Antibody replacements against a dihydroorotate dehydrogenase

The binder covers a surface of helix, strand and loop, where exposed hydrophobic side chains lie among charged ones. The target is dihydroorotate dehydrogenase from Hyphomicrobiales, possibly just one domain of it, and the binder is an antibody Fv. All structures and binding outcomes here are computed, not measured.

Target sequence: MTLIFKIVPRTMWQEAVDAGVFKGAPIDLTDGFIHFSTAQQVRETAAKHFSGQTDLLLAAFDAETLGEALIWEPSRGGALFPHLYDDLRPGDAIWVRELPLSDKGTHVFPELDG

Starting design: VH: QVQLQESGPGLVAPSQSLSITCTVSGFSIKYVNVNWVRQPPGKGLEWLGMIMYKDRKSYNSALKSRLSISKDNSKSQVFLKMNSLHTDDTARYYCARFVSFSWDYWGQGTTLTVSS VL: DIVLTQSPASLSASVGETVTITCRASGNIGIYLAWYQQKQGKSPQLLVYYADELEDGVPSRFSGSGSGTQYSLKINSLQPDDFGSYYCQHSFELPLTFGGGTKLEIK

Here is the predicted structure of the unmutated complex.
Amino acid sequence: MTLIFKIVPRTMWQEAVDAGVFKGAPIDLTDGFIHFSTAQQVRETAAKHFSGQTDLLLAAFDAETLGEALIWEPSRGGALFPHLYDDLRPGDAIWVRELPLSDKGTHVFPELDG
Amino acid sequence: QVQLQESGPGLVAPSQSLSITCTVSGFSIKYVNVNWVRQPPGKGLEWLGMIMYKDRKSYNSALKSRLSISKDNSKSQVFLKMNSLHTDDTARYYCARFVSFSWDYWGQGTTLTVSS
Amino acid sequence: DIVLTQSPASLSASVGETVTITCRASGNIGIYLAWYQQKQGKSPQLLVYYADELEDGVPSRFSGSGSGTQYSLKINSLQPDDFGSYYCQHSFELPLTFGGGTKLEIK
Repeated sequence: MTLIFKIVPRTMWQEAVDAGVFKGAPIDLTDGFIHFSTAQQVRETAAKHFSGQTDLLLAAFDAETLGEALIWEPSRGGALFPHLYDDLRPGDAIWVRELPLSDKGTHVFPELDG
Repeated sequence: QVQLQESGPGLVAPSQSLSITCTVSGFSIKYVNVNWVRQPPGKGLEWLGMIMYKDRKSYNSALKSRLSISKDNSKSQVFLKMNSLHTDDTARYYCARFVSFSWDYWGQGTTLTVSS
Repeated sequence: DIVLTQSPASLSASVGETVTITCRASGNIGIYLAWYQQKQGKSPQLLVYYADELEDGVPSRFSGSGSGTQYSLKINSLQPDDFGSYYCQHSFELPLTFGGGTKLEIK
């Protein structure tokens, strides 16, 4: 099992749960795929793309169950990132946990292992 | 290495339809999004739409009823079709590659003139 | 739709001057703003992405800044090759929209 992570606002995730499908955050729709991060990438993702945001969730998925639509592609920095070229089922999440903002302005991550 | 090139009819009468072809090289259009943008003479840029993996599409809502974007992965070609042309559709039409939230490569553009 | 308002619409400056172009978004677009340069008769070229990151090959006299709703493109020590039009563009959500442009003319 290879875990990959999606950072998402609570309200957006709840809407996806209610609908039974997550089609992507607005920035996912502009790029045409759902962005994920690995355990090694997700702290940088939070710092760059979610700085200062509160009421976030961290959703973990098994990369191996997402099938052929999950493509590992280099970003402008050269590192490979998991991109899902399909809709995502919220019910396939391995777990969903809080991603709170600390008093220091950084997000506090739960255990990222399975 | 990465190149995009538009080709189109140049001059078309009002109310007619047109097709503009974007031919690419140096990357695969199977996964990478290709966008269409136009620029009327002396004016700014306007996003028209994009085509993505599995032929998923998004269009500028103001033009959606008249636009159709398609592609042929094997020929490395993306197509823009516009129906019910108006003189206001006179513009330079670009295709561009969309990667990491920006257009890093643009074609040279092709001019469409809509006139009797 | 998110509207991007650029200012000024046009400006003239001399070689060696520093100029600043601004872009204001009608809603929070975070870091998802890019800047393009378009020389007369040419296609746009990417200068800045993620609000402040320079595309490879862009001279360091160009710099982007801003977040949220307020963004700037600064050109230090203006060169003759820098005249043309400049556009901001957001990619925060669909539809993608551009600012109205800024025409930079060399005195």

H: and L: mark the binder's heavy and light chains, and residues without a prefix are the target's. Numbering runs sequentially along each chain rather than following an antibody scheme. The starting design is the first working design.

1. H:Phe101 in CDR-H3 rests against Ile27, Asp31 and His35, and framework residue L:Tyr49 lies against Arg76. What is the verdict on H:Phe101→Ser with L:Tyr49→His? Prediction: Detrimental, so the working design stands. The serine keeps the backbone hydrogen bond to Asp31 and adds another, but the ring's packing is gone. The histidine has no steady partner, and CDR-H3 also lets go of Arg76. These losses probably outweigh the new hydrogen bonds, though neither replacement can be blamed alone.

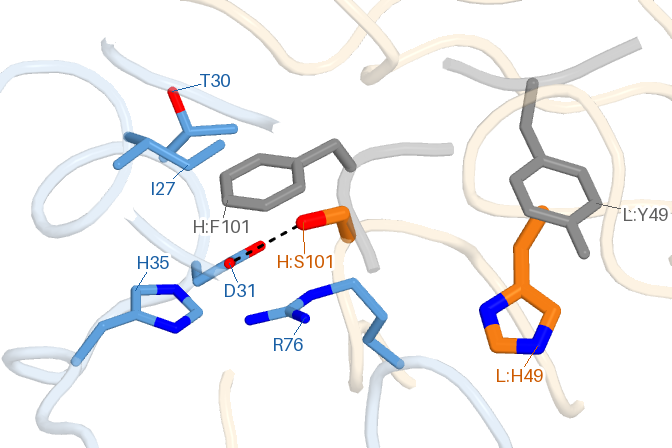
H:Phe101→Ser and L:Tyr49→His near Ile27, Asp31, His35 and Arg76, with old side chains gray, new ones orange and target residues blue. Dashes in these pictures mark polar contacts in a single prediction; the discussion ignores those that don't recur across predictions.

2. L:Tyr32 in CDR-L1 touches Ile27 and His49 and hydrogen-bonds to the histidine. True or false: L:Tyr32→Leu weakens binding? Prediction: True, it becomes far weaker, and the replacement is dropped. The complex cannot be modelled with confidence. Leucine has neither the flat ring nor the hydroxyl, so it probably cannot span these two helical residues as tyrosine does.

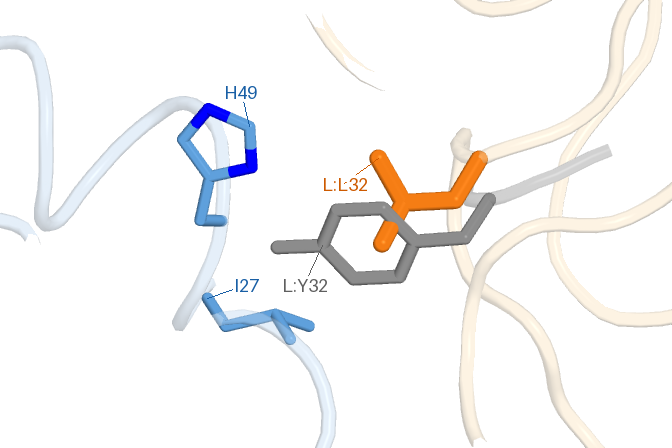
L:Tyr32→Leu with Ile27 and His49.

3. H:Phe101 sets its ring against Ile27, Asp31 and His35. Should we worry that H:Phe101→Leu might wreck binding? Prediction: No, it should enhance it, and this becomes the working design. Leucine gives up His35 and gains Thr30, keeping Ile27, Asp31 and the backbone hydrogen bond. Elsewhere, L:Asp52 forms a salt bridge with Lys48 and H:Arg56 bonds to the Gly32 backbone, while some other contacts along Thr30 to Gly32 lapse. A smaller side chain that is still hydrophobic may sit better against this helix.

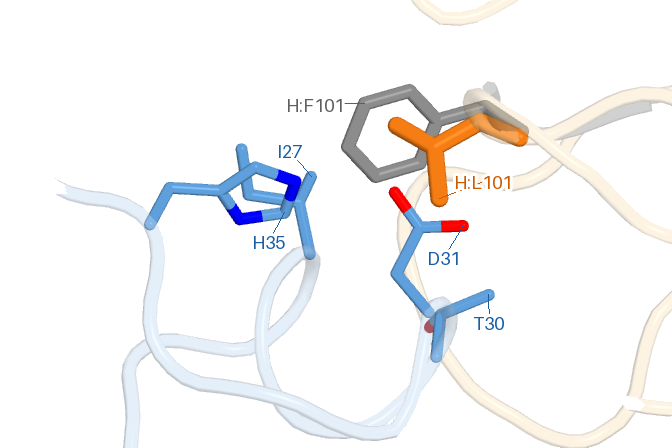
H:Phe101→Leu with Ile27, Thr30, Asp31 and His35.

4. H:Tyr53 in CDR-H2 leans on Tyr85, while L:Glu93 in CDR-L3 only grazes Pro26 and Thr30. Does binding rise after H:Tyr53→His and L:Glu93→Ile? Prediction: Yes, it rises, and both are carried forward. Histidine keeps the Tyr85 contact and isoleucine settles onto Pro26, although H:Arg56 loses its bond to Gly32. A hydrophobic side chain plausibly suits the proline ring better than a carboxylate does, but the histidine may share the credit.

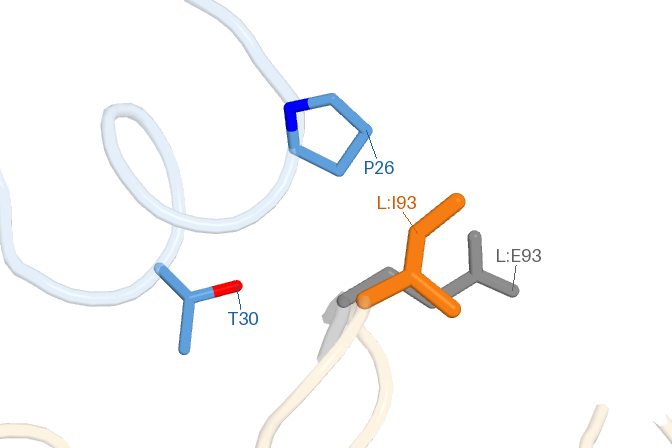
L:Glu93→Ile with Pro26 and Thr30.

5. H:Leu101 contacts Ile27, Thr30 and Asp31, and L:Tyr32 spans Ile27 and His49. Is there any binding penalty from H:Leu101→Trp with L:Tyr32→Leu? Prediction: Yes, a large one, and neither is kept. No reliable bound arrangement emerges. Tryptophan may be too bulky here, but the light-chain replacement does comparable harm alone in design 2, so this says little about tryptophan.

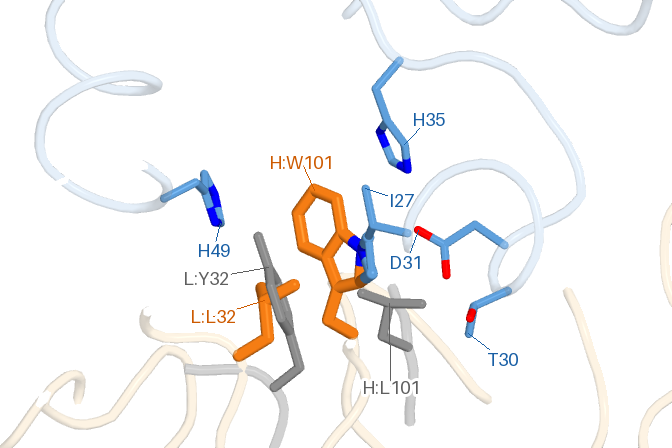
H:Leu101→Trp and L:Tyr32→Leu with Ile27, Thr30, Asp31, His35 and His49.

6. H:Ser100 in CDR-H3 sits against Arg76, and L:Tyr32 touches Ile27 and hydrogen-bonds to His49. Do H:Ser100→Arg and L:Tyr32→Phe hurt or help binding? Prediction: They hurt badly, and the working design is unchanged. The binder shifts, neither new residue holds a steady contact, and H:Val99, H:Ser102 and L:Tyr49 all lose Arg76. The new arginine may repel Arg76, and phenylalanine lacks the hydroxyl for bonding to His49. Either or both could be responsible.

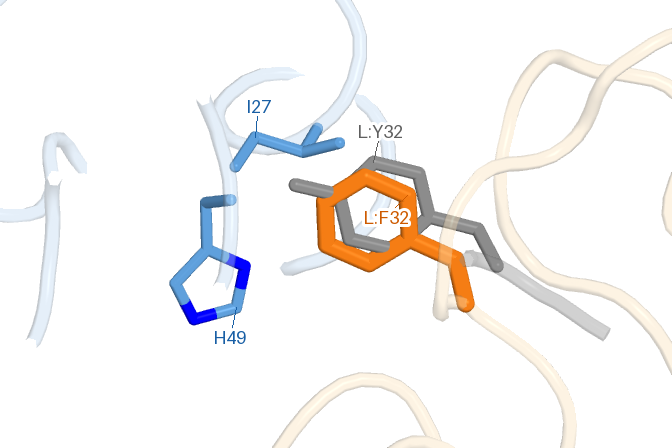
L:Tyr32→Phe with Ile27 and His49.

7. L:Tyr32 engages Ile27 and His49, while L:Leu96 in CDR-L3 just brushes Thr30. What is the verdict on L:Tyr32→Leu with L:Leu96→Glu? Prediction: Strongly detrimental, so both are discarded. As in the earlier designs carrying L:Leu32, the binder cannot be placed with confidence. Losing the tyrosine is probably explanation enough, which leaves the glutamate's own effect unknown.

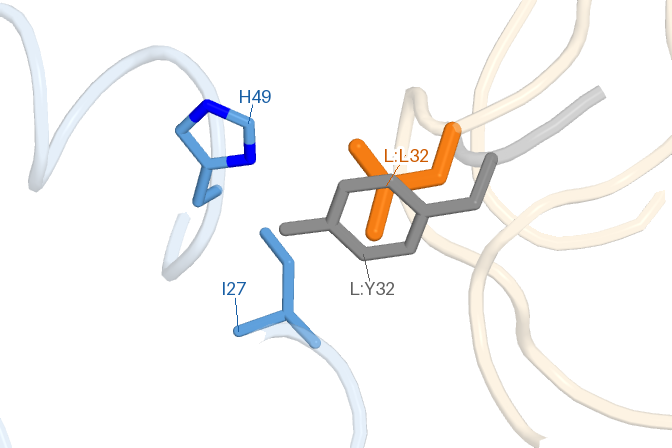
L:Tyr32→Leu beside Ile27 and His49.

8. H:Tyr31 in CDR-H1 lies on Ile71 and Tyr85, and L:Glu53 in CDR-L2 both presses on Lys48 and forms a salt bridge with it. True or false: H:Tyr31→Arg with L:Glu53→Asp weakens binding? Prediction: False, it becomes stronger, and both join the working design. Arginine preserves the packing and adds a salt bridge to Glu73. The shorter aspartate keeps only the salt bridge to Lys48, and one between H:Lys54 and Asp86 is lost. Arginine's long stem and charged tip seem well matched to a strand bearing Ile71 and Glu73, although its contribution is not isolated.

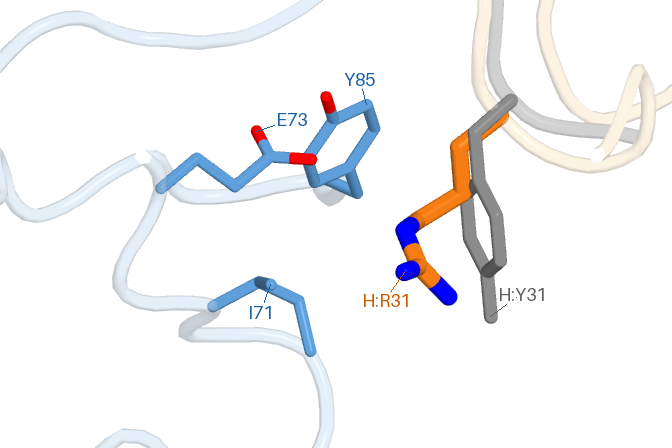
H:Tyr31→Arg with Ile71, Glu73 and Tyr85.

9. H:Met52 in CDR-H2 skims Leu29, Thr30 and Gly32, and L:Ile93 covers Pro26. Should we worry that H:Met52→Arg and L:Ile93→Glu might spoil binding? Prediction: Yes, binding is expected to worsen, so neither stays. The binder shifts and H:Asn33 gains a bond to the Thr30 backbone, but the arginine remains marginal and the glutamate leaves Pro26. Together with design 4, this suggests that hydrophobic cover on the proline is useful, though the arginine's unpaired charge may also cost something.

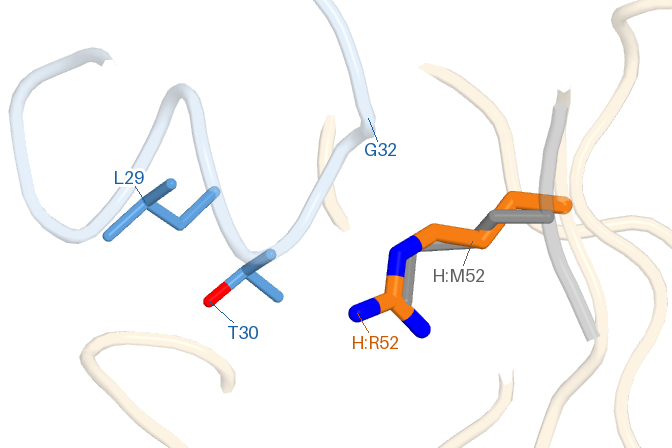
H:Met52→Arg with Leu29, Thr30 and Gly32.

10. H:Asp104 in CDR-H3 scarcely reaches Arg76, while L:Tyr49 lies against it. Does binding rise after H:Asp104→Lys and L:Tyr49→Phe? Prediction: No, it falls sharply, and the working design stands. The lysine pairs with Glu68 and the phenylalanine meets Glu64, both outside the usual site. Reversing a charge near Arg76 may push the binder toward these acidic residues, and the missing hydroxyl may matter too.

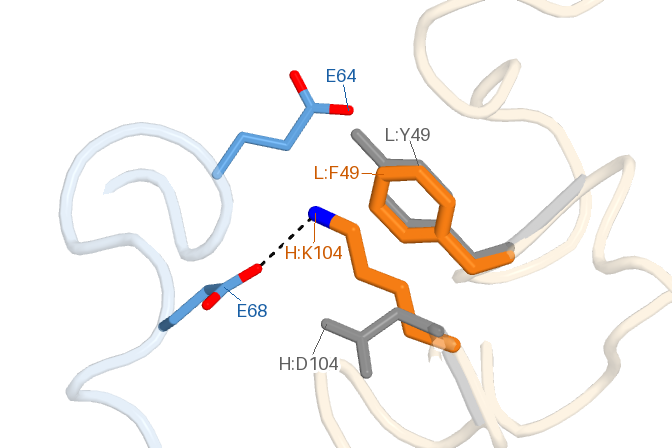
L:Tyr49→Phe and H:Asp104→Lys with Glu64 and Glu68, the old binder overlaid on the new pose.

11. L:Asp53 forms a salt bridge with Lys48, and L:Ser91 in CDR-L3 lightly touches Ile27 and Thr30. Is there any binding penalty from L:Asp53→Ser with L:Ser91→Pro? Prediction: Yes, a heavy one, and both are dropped. Neither new residue has a lasting partner on the target. Serine cannot supply the charge that pairs with Lys48, and proline may distort CDR-L3, so there is a plausible cause at each position.

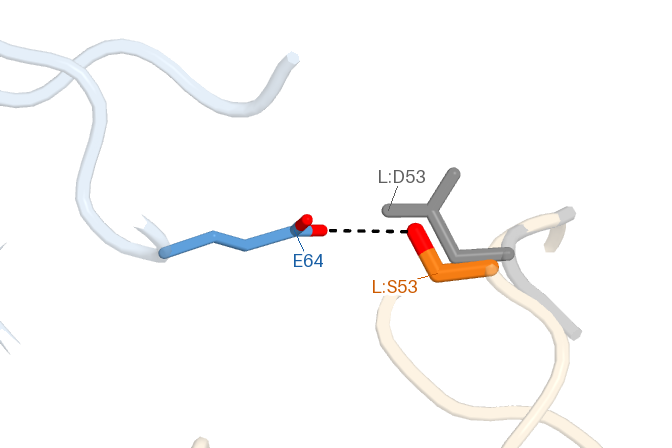
L:Asp53→Ser with Glu64, the old binder overlaid on the new pose.

12. L:Leu94 in CDR-L3 rests on Thr30. Does L:Leu94→Pro hurt or help binding? Prediction: Neither, and the working design keeps its leucine. Proline hardly reaches Thr30, but H:Met50 and L:Leu96 now close against that residue, and L:Phe92 meets Ile27. These neighbours appear to make up for the lost contact.

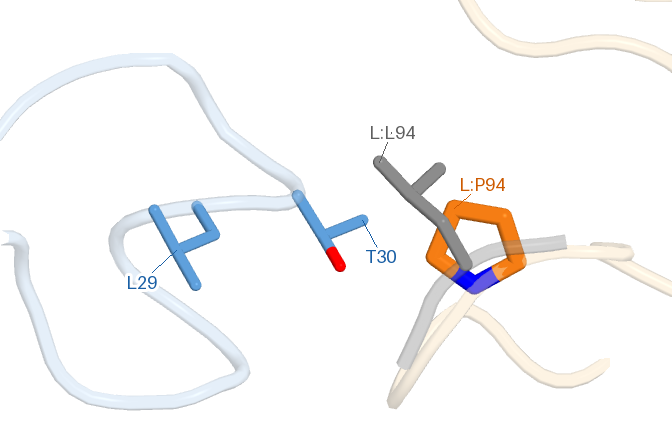
L:Leu94→Pro with Leu29 and Thr30.

13. L:Tyr49 flanks Arg76, while L:Phe92 in CDR-L3 touches Pro26 and hydrogen-bonds through its backbone to Thr30. What is the verdict on L:Tyr49→Asp with L:Phe92→Tyr? Prediction: Highly detrimental, and neither is adopted. Despite its charge, the aspartate finds no steady partner. The binder moves, with L:Tyr92 bonding backbone to backbone with Leu80 and L:Tyr32 bonding to Gln40. The contact with Arg76 may need tyrosine's shape and reach, though the paired replacement leaves that uncertain.

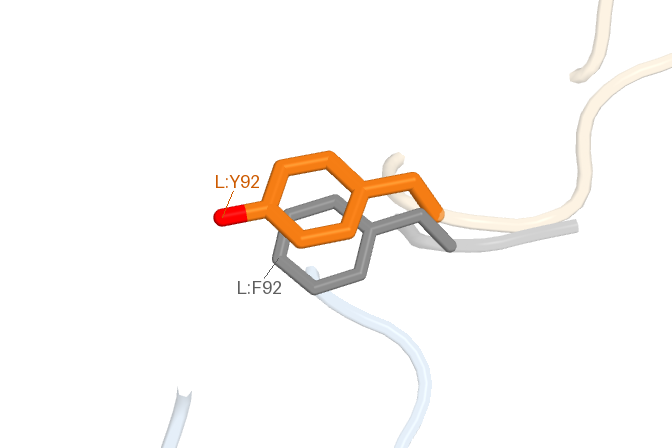
L:Phe92→Tyr, the old binder overlaid on the new pose, with no target residue near enough to draw.

14. H:Ser102 in CDR-H3 hydrogen-bonds to Arg76, and L:Asp52 in CDR-L2 pairs with Lys48. True or false: H:Ser102→Arg with L:Asp52→Tyr weakens binding? Prediction: True, it becomes much weaker, and the working design is retained. The arginine forms a salt bridge with Glu64 instead, and the tyrosine makes no stable contact. Both replacements probably spoil the match to the target's basic residues, one by adding a like charge and the other by removing an opposite one.

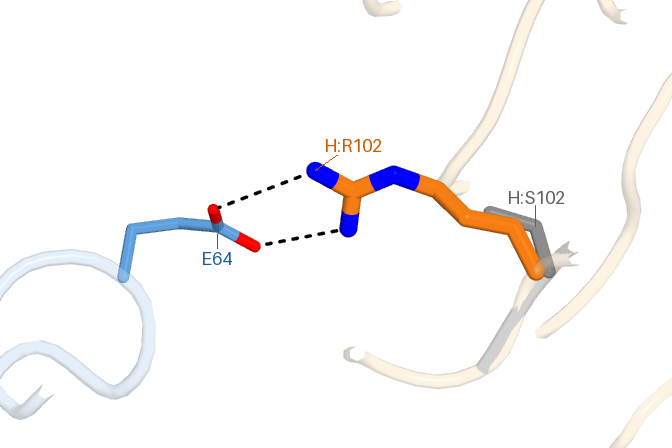
H:Ser102→Arg with Glu64, the old binder overlaid on the new pose.

15. In CDR-H3, H:Phe98 rests on Thr30, and H:Ser100 now only brushes Asp31 and Arg76. Should we worry that H:Phe98→Lys and H:Ser100→Asp might ruin binding? Prediction: No, they seem to leave it about the same, and they are not carried forward. The binder shifts, and the lysine pairs with Asp31 and bonds to the Thr30 backbone. The aspartate hydrogen-bonds to Ser75 and forms a salt bridge with Arg76. These contacts do not explain the flat result, but the cost of stripping water from the new charges may cancel their benefit.

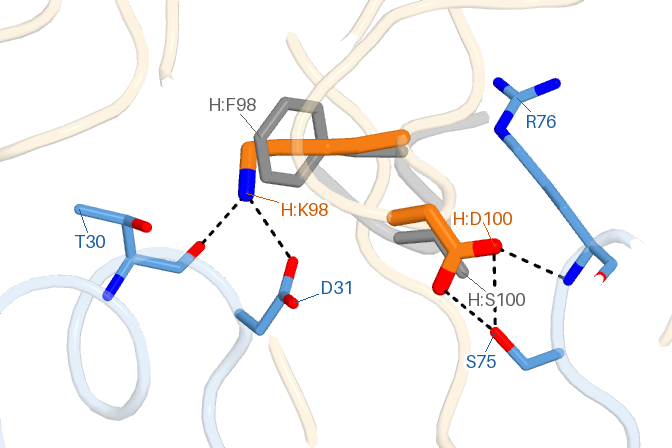
H:Ser100→Asp and H:Phe98→Lys with Thr30, Asp31, Ser75 and Arg76.

The best overall is design 8, predicted to bind far better than the start and modelled with a confident interface. It carries H:Tyr31→Arg, H:Tyr53→His, H:Phe101→Leu, L:Glu53→Asp and L:Glu93→Ile.

Final design: VH: QVQLQESGPGLVAPSQSLSITCTVSGFSIKRVNVNWVRQPPGKGLEWLGMIMHKDRKSYNSALKSRLSISKDNSKSQVFLKMNSLHTDDTARYYCARFVSLSWDYWGQGTTLTVSS VL: DIVLTQSPASLSASVGETVTITCRASGNIGIYLAWYQQKQGKSPQLLVYYADDLEDGVPSRFSGSGSGTQYSLKINSLQPDDFGSYYCQHSFILPLTFGGGTKLEIK

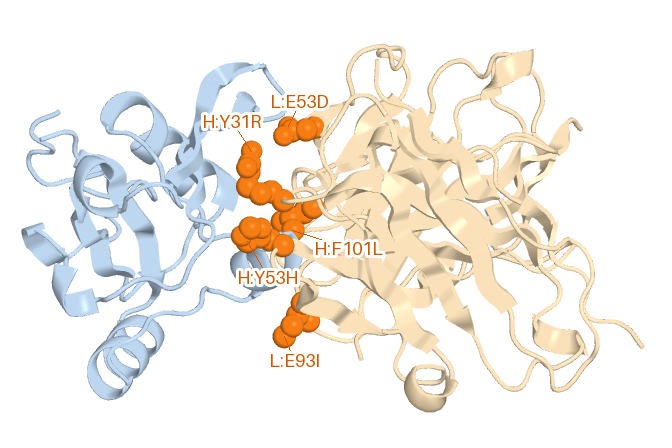
The whole final complex, with the target pale blue, the binder pale orange and side chains that differ from the start as orange spheres.

What does this target want from a binder? On the helix from Pro26 to Asp31, the predictions favor hydrophobic cover supported by backbone hydrogen bonds. H:Leu101 is the one gain traced to a single replacement, L:Ile93 probably helps at Pro26, and L:Leu94 can give way to proline. They strongly favor keeping L:Tyr32 against Ile27 and His49.

Around that core, they favor acidic L:Asp52 and L:Asp53 facing Lys48, and Arg76 held by L:Tyr49, L:Glu55, H:Ser102 and the H:Val99 backbone. The long, basic H:Arg31 suits Ile71 and Glu73, with the ring of H:His53 on Tyr85. These preferences rest on modelled contacts and paired replacements, so they are less certain. The predictions argue against removing the tyrosine at L:32 or L:49, placing positive charge near Arg76, or taking the acids away from Lys48, and extra salt bridges alone do not guarantee a predicted gain.